# Side-chain variants of a minibinder against ribosomal protein bL27

The target, bacterial large ribosomal subunit protein bL27: MAHKKAGGASAQQKGNVAGKRLGIKVSGGSVVKPGQIIARQRGKTFLPGNNVGMGKDFTIYSLVNGIVAFVYATRRKKKINVVLSKQSQAA

The starting design, a 94-residue minibinder: SLDEEDIKMLIENAKIFLKIVKDYKKNGKFDKEFVKSLANFFRENIKIMGEDFLEYKERFEKALSRLLKNPKLYMEFLEEAEKVGKEILEKLQQ

Here is the predicted structure of the unmutated complex.
Amino acid sequence: MAHKKAGGASAQQKGNVAGKRLGIKVSGGSVVKPGQIIARQRGKTFLPGNNVGMGKDFTIYSLVNGIVAFVYATRRKKKINVVLSKQSQAA
Amino acid sequence: SLDEEDIKMLIENAKIFLKIVKDYKKNGKFDKEFVKSLANFFRENIKIMGEDFLEYKERFEKALSRLLKNPKLYMEFLEEAEKVGKEILEKLQQ
């Protein structure tokens, strides 16, 4: 019998494993498709730029086919754009 | 002022810009959505490069304005965008 009030501990363990694969998933200059994740982050390290969306968990993803580019929004704040490119298709 | 990381990012973006322009020159077909996306990308990069790059901004915007008035100037626009991009890249690498 799992008397784990700590059973919630396995769910609490999400504090250890939540967001465990953060970081840039697609580098600048790389091709992306609509819905493709570009970066996973805990906060707004990168802002969503042109043709890019951001989820409530701050995940950055592409809205279009194109090429990823990192651009400064301000002196200390970067954002991720996708530059539209029809040549970005795999075939 | 721009530090080494800023300059490296701008160099990478200039190379991306040139790659995209060169690819579209091969197609030769006017694409208004592409032009808007390219212009937005150019503007976001050029605005942080400072006064030393103002002449390139003016050249790009002039070529764009002419294209928007006359789509037959599409290849001329792409040629000027490529020249501007190459000159920006050279200047950043000084």
């Amino acid at each position: 019998m799992a008397h784990k009030k700590a059973g919630g501990a396995s769910a609490q363990q999400k504090g250890n494993v939540a967001g465990k694969r953060l970081g840039i998933k697609v580098s600048g200059g790389s091709v992306v498709k609509p819905g493709q994740i570009i970066a996973r982050q805990r906060g707004k390290t990168f802002l969503p730029g042109n043709n890019v969306g951001m989820g409530k968990d701050f995940t950055i993803y592409s809205l279009v086919n194109g090429i990823v580019a990192f651009v400064y929004a301000t002196r200390r704040k970067k954002k991720i754009n996708v530059v539209l490119s029809k040549q970005s298709q795999a075939a | 002022s721009l530090d080494e990381e800023d300059i490296k990012m701008l160099i990478e973006n200039a190379k991306i810009f040139l790659k995209i322009v060169k690819d579209y020159k091969k197609n030769g077909k006017f694409d208004k959505e592409f032009v808007k996306s390219l212009a937005n990308f150019f503007r976001e990069n050029i605005k942080i490069m400072g006064e030393d790059f103002l002449e390139y901004k003016e050249r790009f915007e002039k070529a764009l304005s002419r294209l928007l008035k006359n789509p037959k100037l599409y290849m001329e626009f792409l040629e000027e965008a490529e020249k501007v991009g190459k000159e920006i890249l050279e200047k950043l690498q000084q």

Every structure and binding outcome described here is predicted by computation, and none is measured.

The site consists of target strands bearing I67 to A73 and K78 to V83, the stretch from L84 to Q87, and loops around G29 and N50. Two binder helices lie across it. Helix 1 runs from target Y72 past I67 to Q87, with binder N13 hydrogen-bonding to the backbone of target F70. Helix 2 returns from target L84 over A69, V71 and V83 toward K79 and Y72.

## The strand face and its margins

The first mutant, I20F, replaces a helix 1 isoleucine that rests against target I67 and V83. Predicted affinity is far lower than for the starting design, which remains the working design. No reliable bound arrangement emerges, so there are no new contacts to inspect. A rigid aromatic ring may be too bulky for the space the isoleucine occupies.

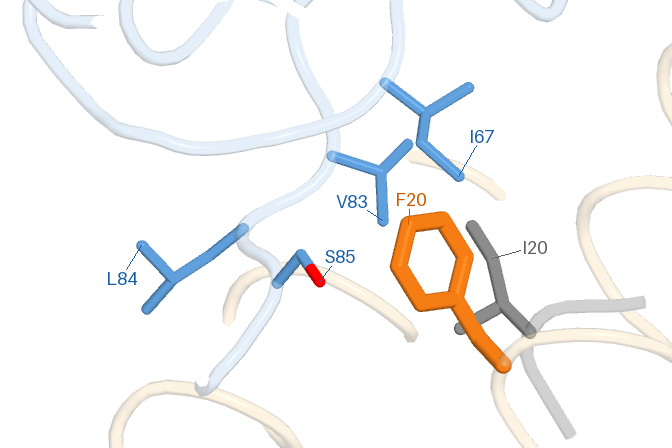
Binder I20F beside target I67, V83, L84 and S85, with the old side chain gray, the new one orange and target residues blue. Only one of the repeated predictions is pictured each time, with dashes for its possible hydrogen bonds; the description keeps to bonds found in a majority of the models.

On helix 2, E44T changes a glutamate that forms a salt bridge with target K79 and hydrogen-bonds to N50 and N81. This mutant has lower predicted affinity. Threonine lies against target V71 but makes none of those polar interactions, probably because it lacks both the charge and the reach.

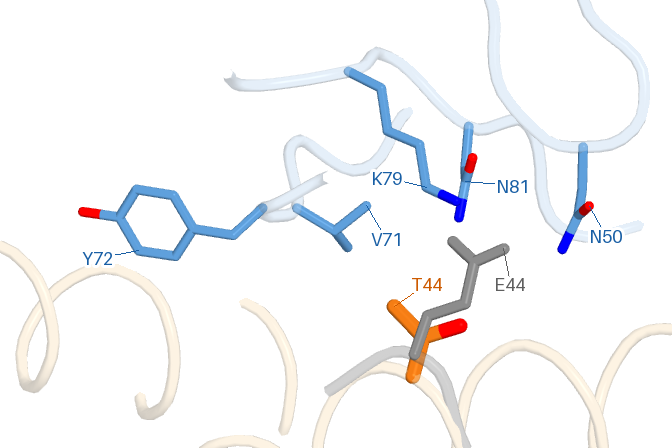
Binder E44T among target N50, V71, Y72, K79 and N81.

M9Y+S37L alters both helices. Binder M9 lies along target F70, V71 and Y72, while binder S37 sits against target L84 and hydrogen-bonds to its backbone. Predicted affinity is much lower, and the complex cannot be modelled with confidence. Tyrosine may fit poorly where flexible methionine lay, and leucine adds bulk while removing a hydroxyl, but either substitution or both could be responsible.

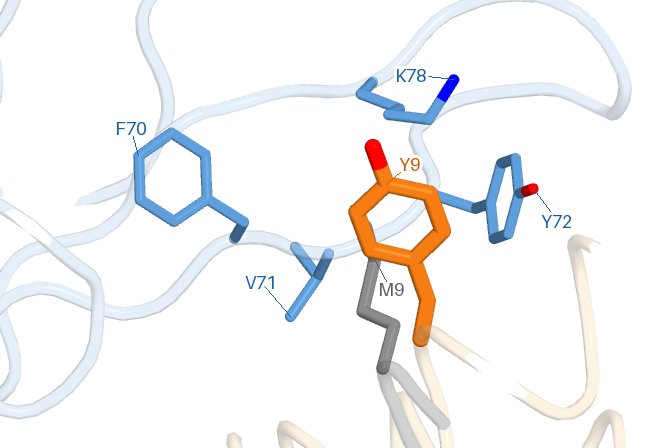
Binder M9Y with target F70, V71, Y72 and K78.

I48L moves the branch point of a helix 2 side chain that leans on target Y72. Predicted affinity is about the same, and the working design keeps isoleucine. Leucine meets the same tyrosine, suggesting that this contact tolerates some variation in hydrocarbon shape.

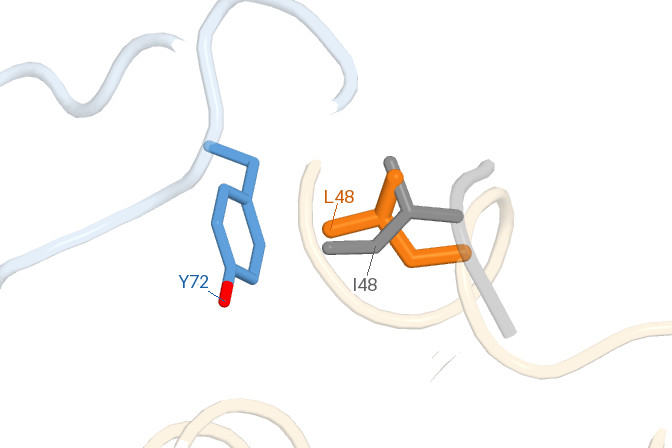
Binder I48L next to target Y72.

## The glycine loop and the K86 edge

E12K+N27D changes two helix 1 residues at the rim: binder E12 only grazes target G28 and G29, and binder N27 scarcely reaches target Q87. The pair gives higher predicted affinity, and both substitutions enter the working design.

Binder K12 now lies against target G28 and hydrogen-bonds to its backbone, while binder D27 forms a salt bridge with target K86. Nearby, binder Y24 settles against K86, giving up its hydrogen bond to that residue's backbone and its contact with target Q87. An amine suits the accessible backbone of a glycine loop and a carboxylate suits a lysine, so either could contribute.

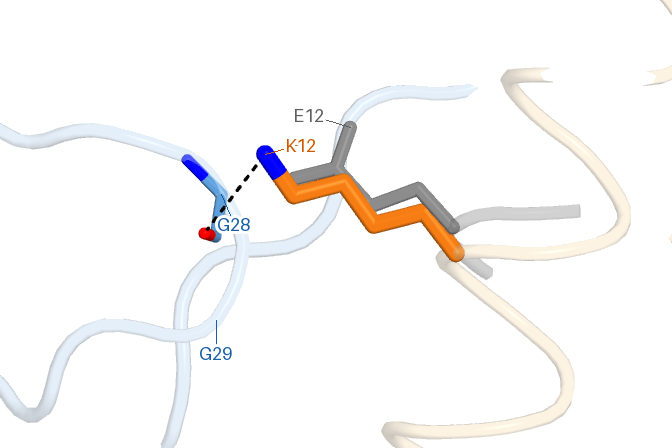
Binder E12K beside target G28 and G29.

## Helix 2 and the loop leading into it

F41V shrinks the helix 2 residue that covers target A69, V71 and V83. The result is far lower predicted affinity, with no dependable placement of the binder. These target side chains are small and nonpolar, and it probably takes something as large as the phenylalanine ring to span them.

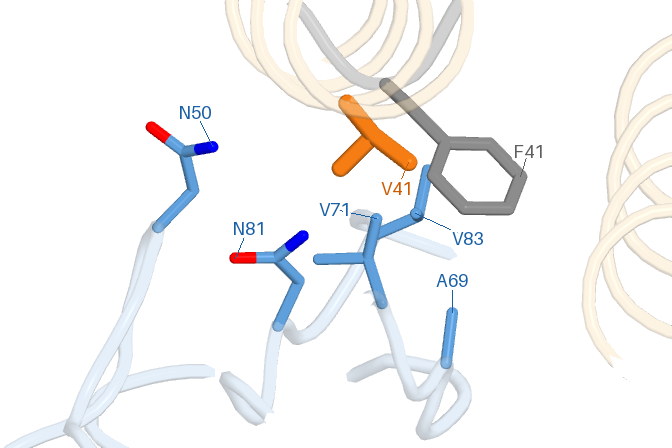
Binder F41V facing target N50, A69, V71, N81 and V83.

F30Y adds a hydroxyl to a binder loop residue that has no consistent contact with the target. Predicted affinity is essentially unchanged, so F30 stays. Tyrosine also fails to engage the target, which likely explains the indifference, although binder M9 loses contact with target F70 in this model.

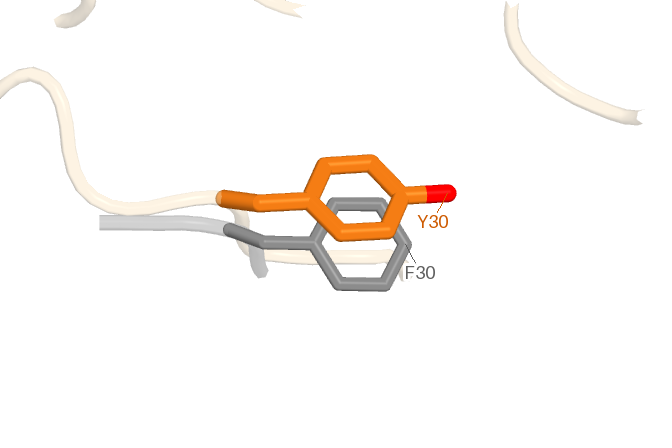
Binder F30Y, with no target residue near enough to be drawn.

E44D removes a methylene from the glutamate that reaches target N50, K79 and N81. Predicted affinity is higher, and D44 is carried forward. Aspartate keeps the K79 salt bridge and N81 hydrogen bond, loses the bond to N50 and rests against target V71. Elsewhere, binder N40 meets target N50 and binder K47 hydrogen-bonds to the backbone of target A73, while binder M9 and I16 lose contact with target F70 and A69, respectively.

Threonine also touches V71, so that contact alone is an unlikely explanation. More plausibly, a shorter side chain helps here provided it keeps the carboxylate.

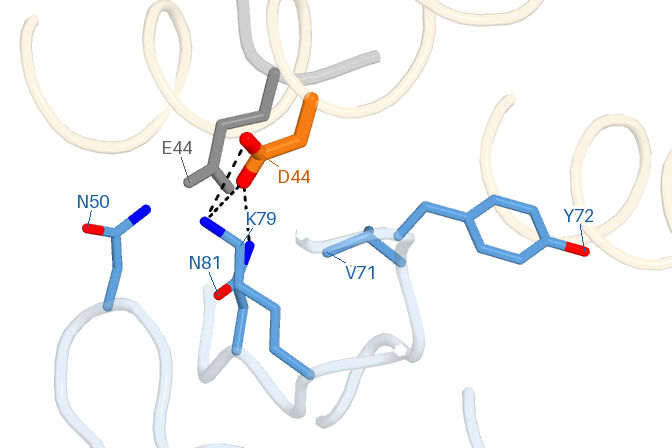
Binder E44D among target N50, V71, Y72, K79 and N81.

## Helix 1 over the strands

I20N puts a polar side chain of similar size in place of the isoleucine touching target I67 and V83. Relative to the working design, predicted affinity is far lower. Asparagine hydrogen-bonds to the backbone of target L84, and binder M9 regains target F70, but neither appears to repay the lost hydrophobic packing. Together with I20F, this suggests that both shape and nonpolar character matter at position 20.

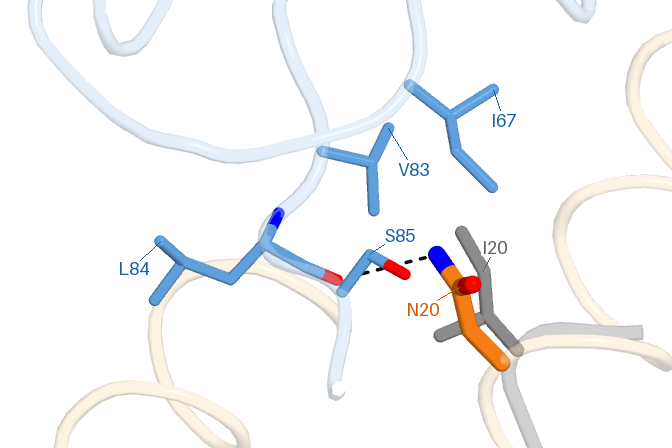
Binder I20N beside target I67, V83, L84 and S85.

Near the start of helix 1, D6Q replaces an aspartate that contacts target Y72 and hydrogen-bonds to it. This mutant shows higher predicted affinity and becomes the working design. Glutamine still lies against Y72 but without the hydrogen bond, and binder N40 no longer touches target N50. The contacts do not explain the gain, though a neutral amide may cost less than a charge to shield from water beside an aromatic ring.

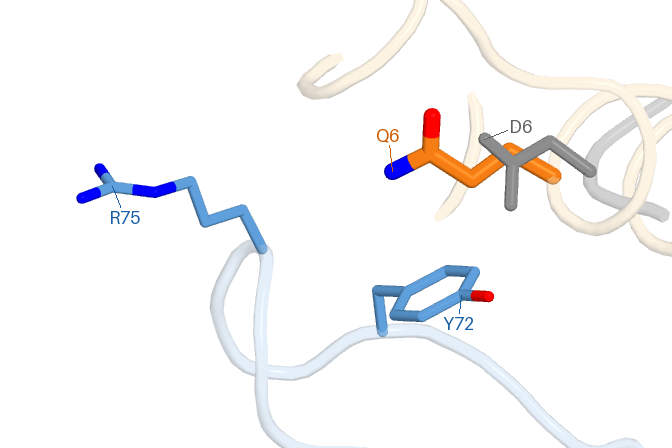
Binder D6Q with target Y72 and R75.

## Alongside target L84 to K86

F34W enlarges a helix 2 ring that lies along target L84, S85 and K86. There is little change in predicted affinity, and the substitution is not kept. Tryptophan touches the same residues, so its extra surface seems to find little to cover. Meanwhile, binder D23 gains a hydrogen bond to target S85, and binder Y24 loses its packing against target K86.

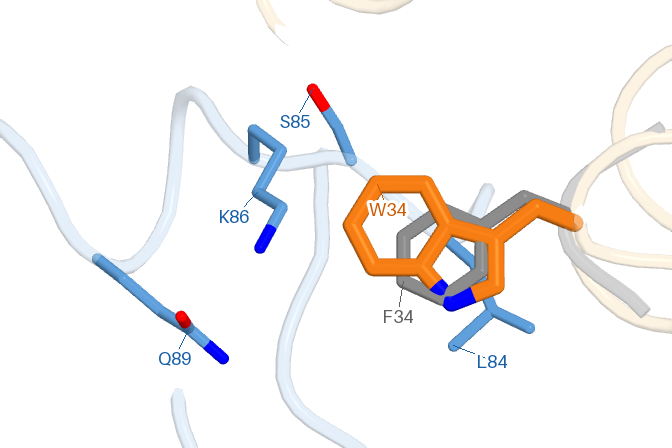
Binder F34W alongside target L84, S85, K86 and Q89.

F34K exchanges that same ring over target L84 to K86 for a flexible, charged side chain. Predicted affinity again holds about level, and F34 remains. Lysine retains only the L84 contact, while binder Y24 shifts its packing from target K86 to L84. That shift may compensate, or the position may be exposed enough to accept quite different chemistry.

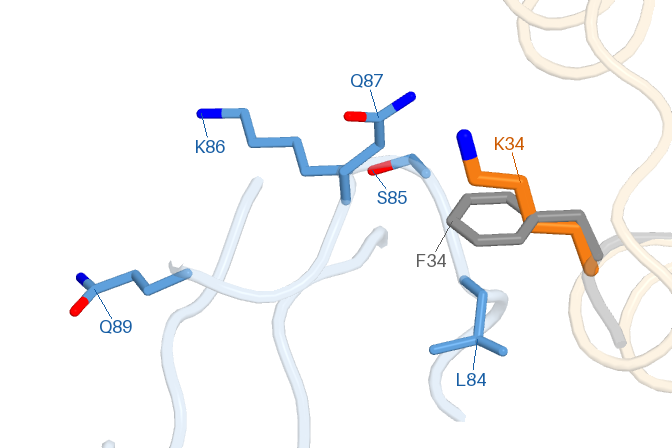
Binder F34K alongside target L84, S85, K86, Q87 and Q89.

## Across the rim and the central patch

K12E+K19I restores glutamate where binder K12 bonds to the backbone of target G28, and replaces a helix 1 lysine that just brushes target I67. Predicted affinity is comparable, and the working design keeps both lysines.

Binder E12 and I19 make only glancing contact with target G28 and Q87, respectively. Binder D23, however, now rests against target K86 and hydrogen-bonds to its backbone and to S85. The bond from K12 may therefore be dispensable, or its loss may be offset by these other changes.

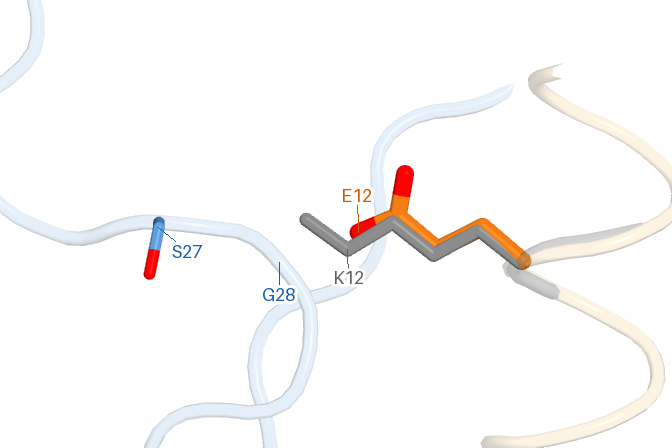
Binder K12E near target S27 and G28.

F41V+K47R combines removal of the ring over target A69, V71 and V83 with a substitution at binder K47, which sits near the similarly charged target K79. Predicted affinity comes out far lower. Valine reaches only V83 of that patch, while arginine hydrogen-bonds to the backbone of target Y72 but leaves a positive charge near K79. Since F41V alone causes a large predicted loss in an earlier working design, it is the likely cause here too.

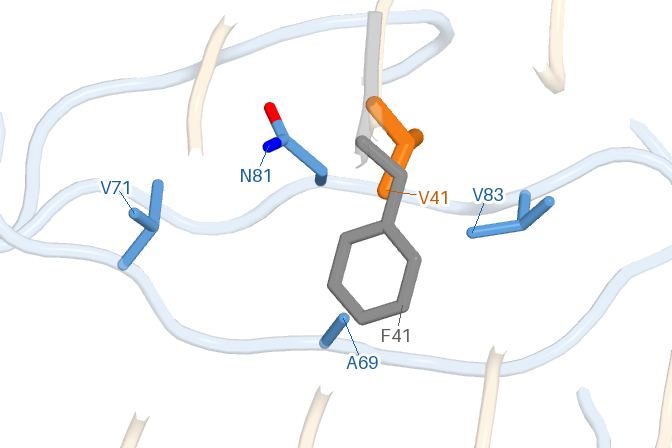
Binder F41V opposite target A69, V71, N81 and V83.

K19H changes only the lysine at the fringe of target I67. Predicted affinity hardly moves, so K19 is retained. Histidine forms a hydrogen bond with target Q87, but at the rim such a bond probably offers little over the bonds both groups could make with water.

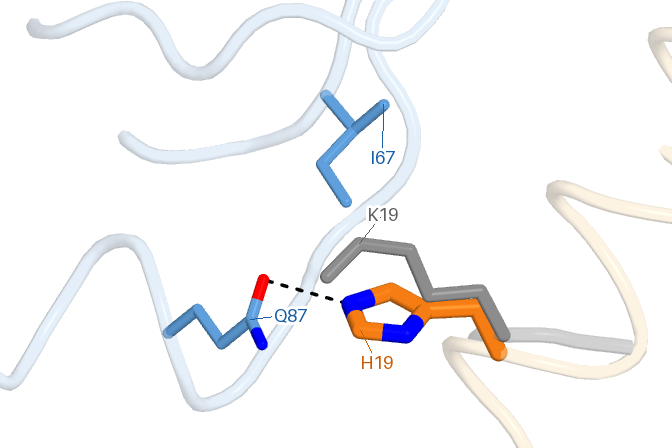
Binder K19H with target I67 and Q87.

E5W+K12E replaces the helix 1 glutamate that forms a salt bridge with target K78, along with the lysine that bonds to target G28. Predicted affinity is lower, and neither substitution is kept. Tryptophan merely skims target Y72, and binder E12 has no persistent target contact. Because K12E is tolerated alongside K19I, suspicion falls on the lost salt bridge, although E5W is never tested alone and the two losses may add up.

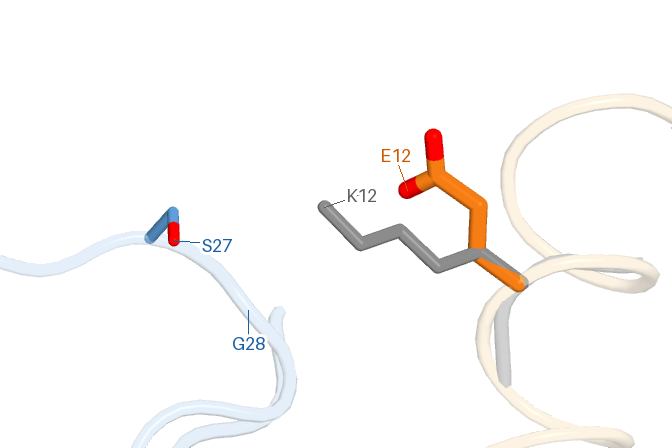
Binder K12E, from the E5W+K12E mutant, beside target S27 and G28.

## The whole interface

The best design overall carries D6Q+E12K+N27D+E44D. Its interface is modelled with confidence, and its predicted affinity is far higher than that of the starting design.

Its sequence is: SLDEEQIKMLIKNAKIFLKIVKDYKKDGKFDKEFVKSLANFFRDNIKIMGEDFLEYKERFEKALSRLLKNPKLYMEFLEEAEKVGKEILEKLQQ

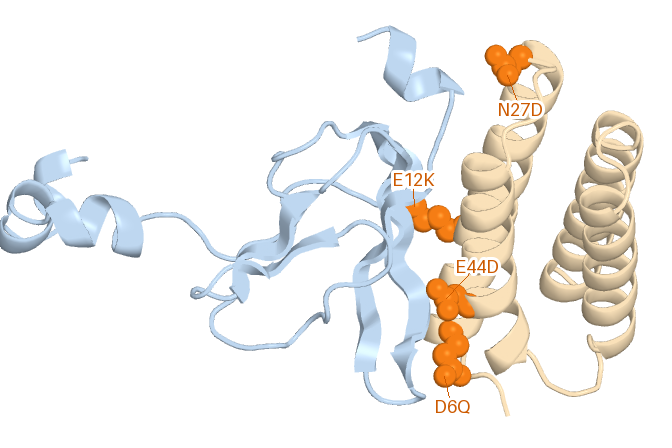
The final complex, with the target pale blue, the binder pale orange and side chains that differ from the start as orange spheres.

The predictions favor a binder with a closely fitted hydrophobic center: an aliphatic side chain like I20 against target I67 and V83, and a large ring like F41 across target A69, V71 and V83. They also favor keeping flexible M9 along target F70 to Y72 and small, polar S37 at the backbone of target L84, though these are only tested together.

Around that center, the favored design answers target lysines with acids. The clearest case is short D44 at target K79; the evidence for binder D27 at target K86 and binder E5 at target K78 comes from paired substitutions, as does the less certain case for binder K12 at target G28. Beside target Y72, neutral glutamine is preferred to aspartate at position 6. Binder positions 19, 30, 34 and 48 tolerate the alternatives tried without a predicted gain.

The changes to avoid, on these predictions, are a bulky ring or a polar amide at position 20, a small side chain at 41, loss of the carboxylate at 44, and enlarging 9 and 37 together.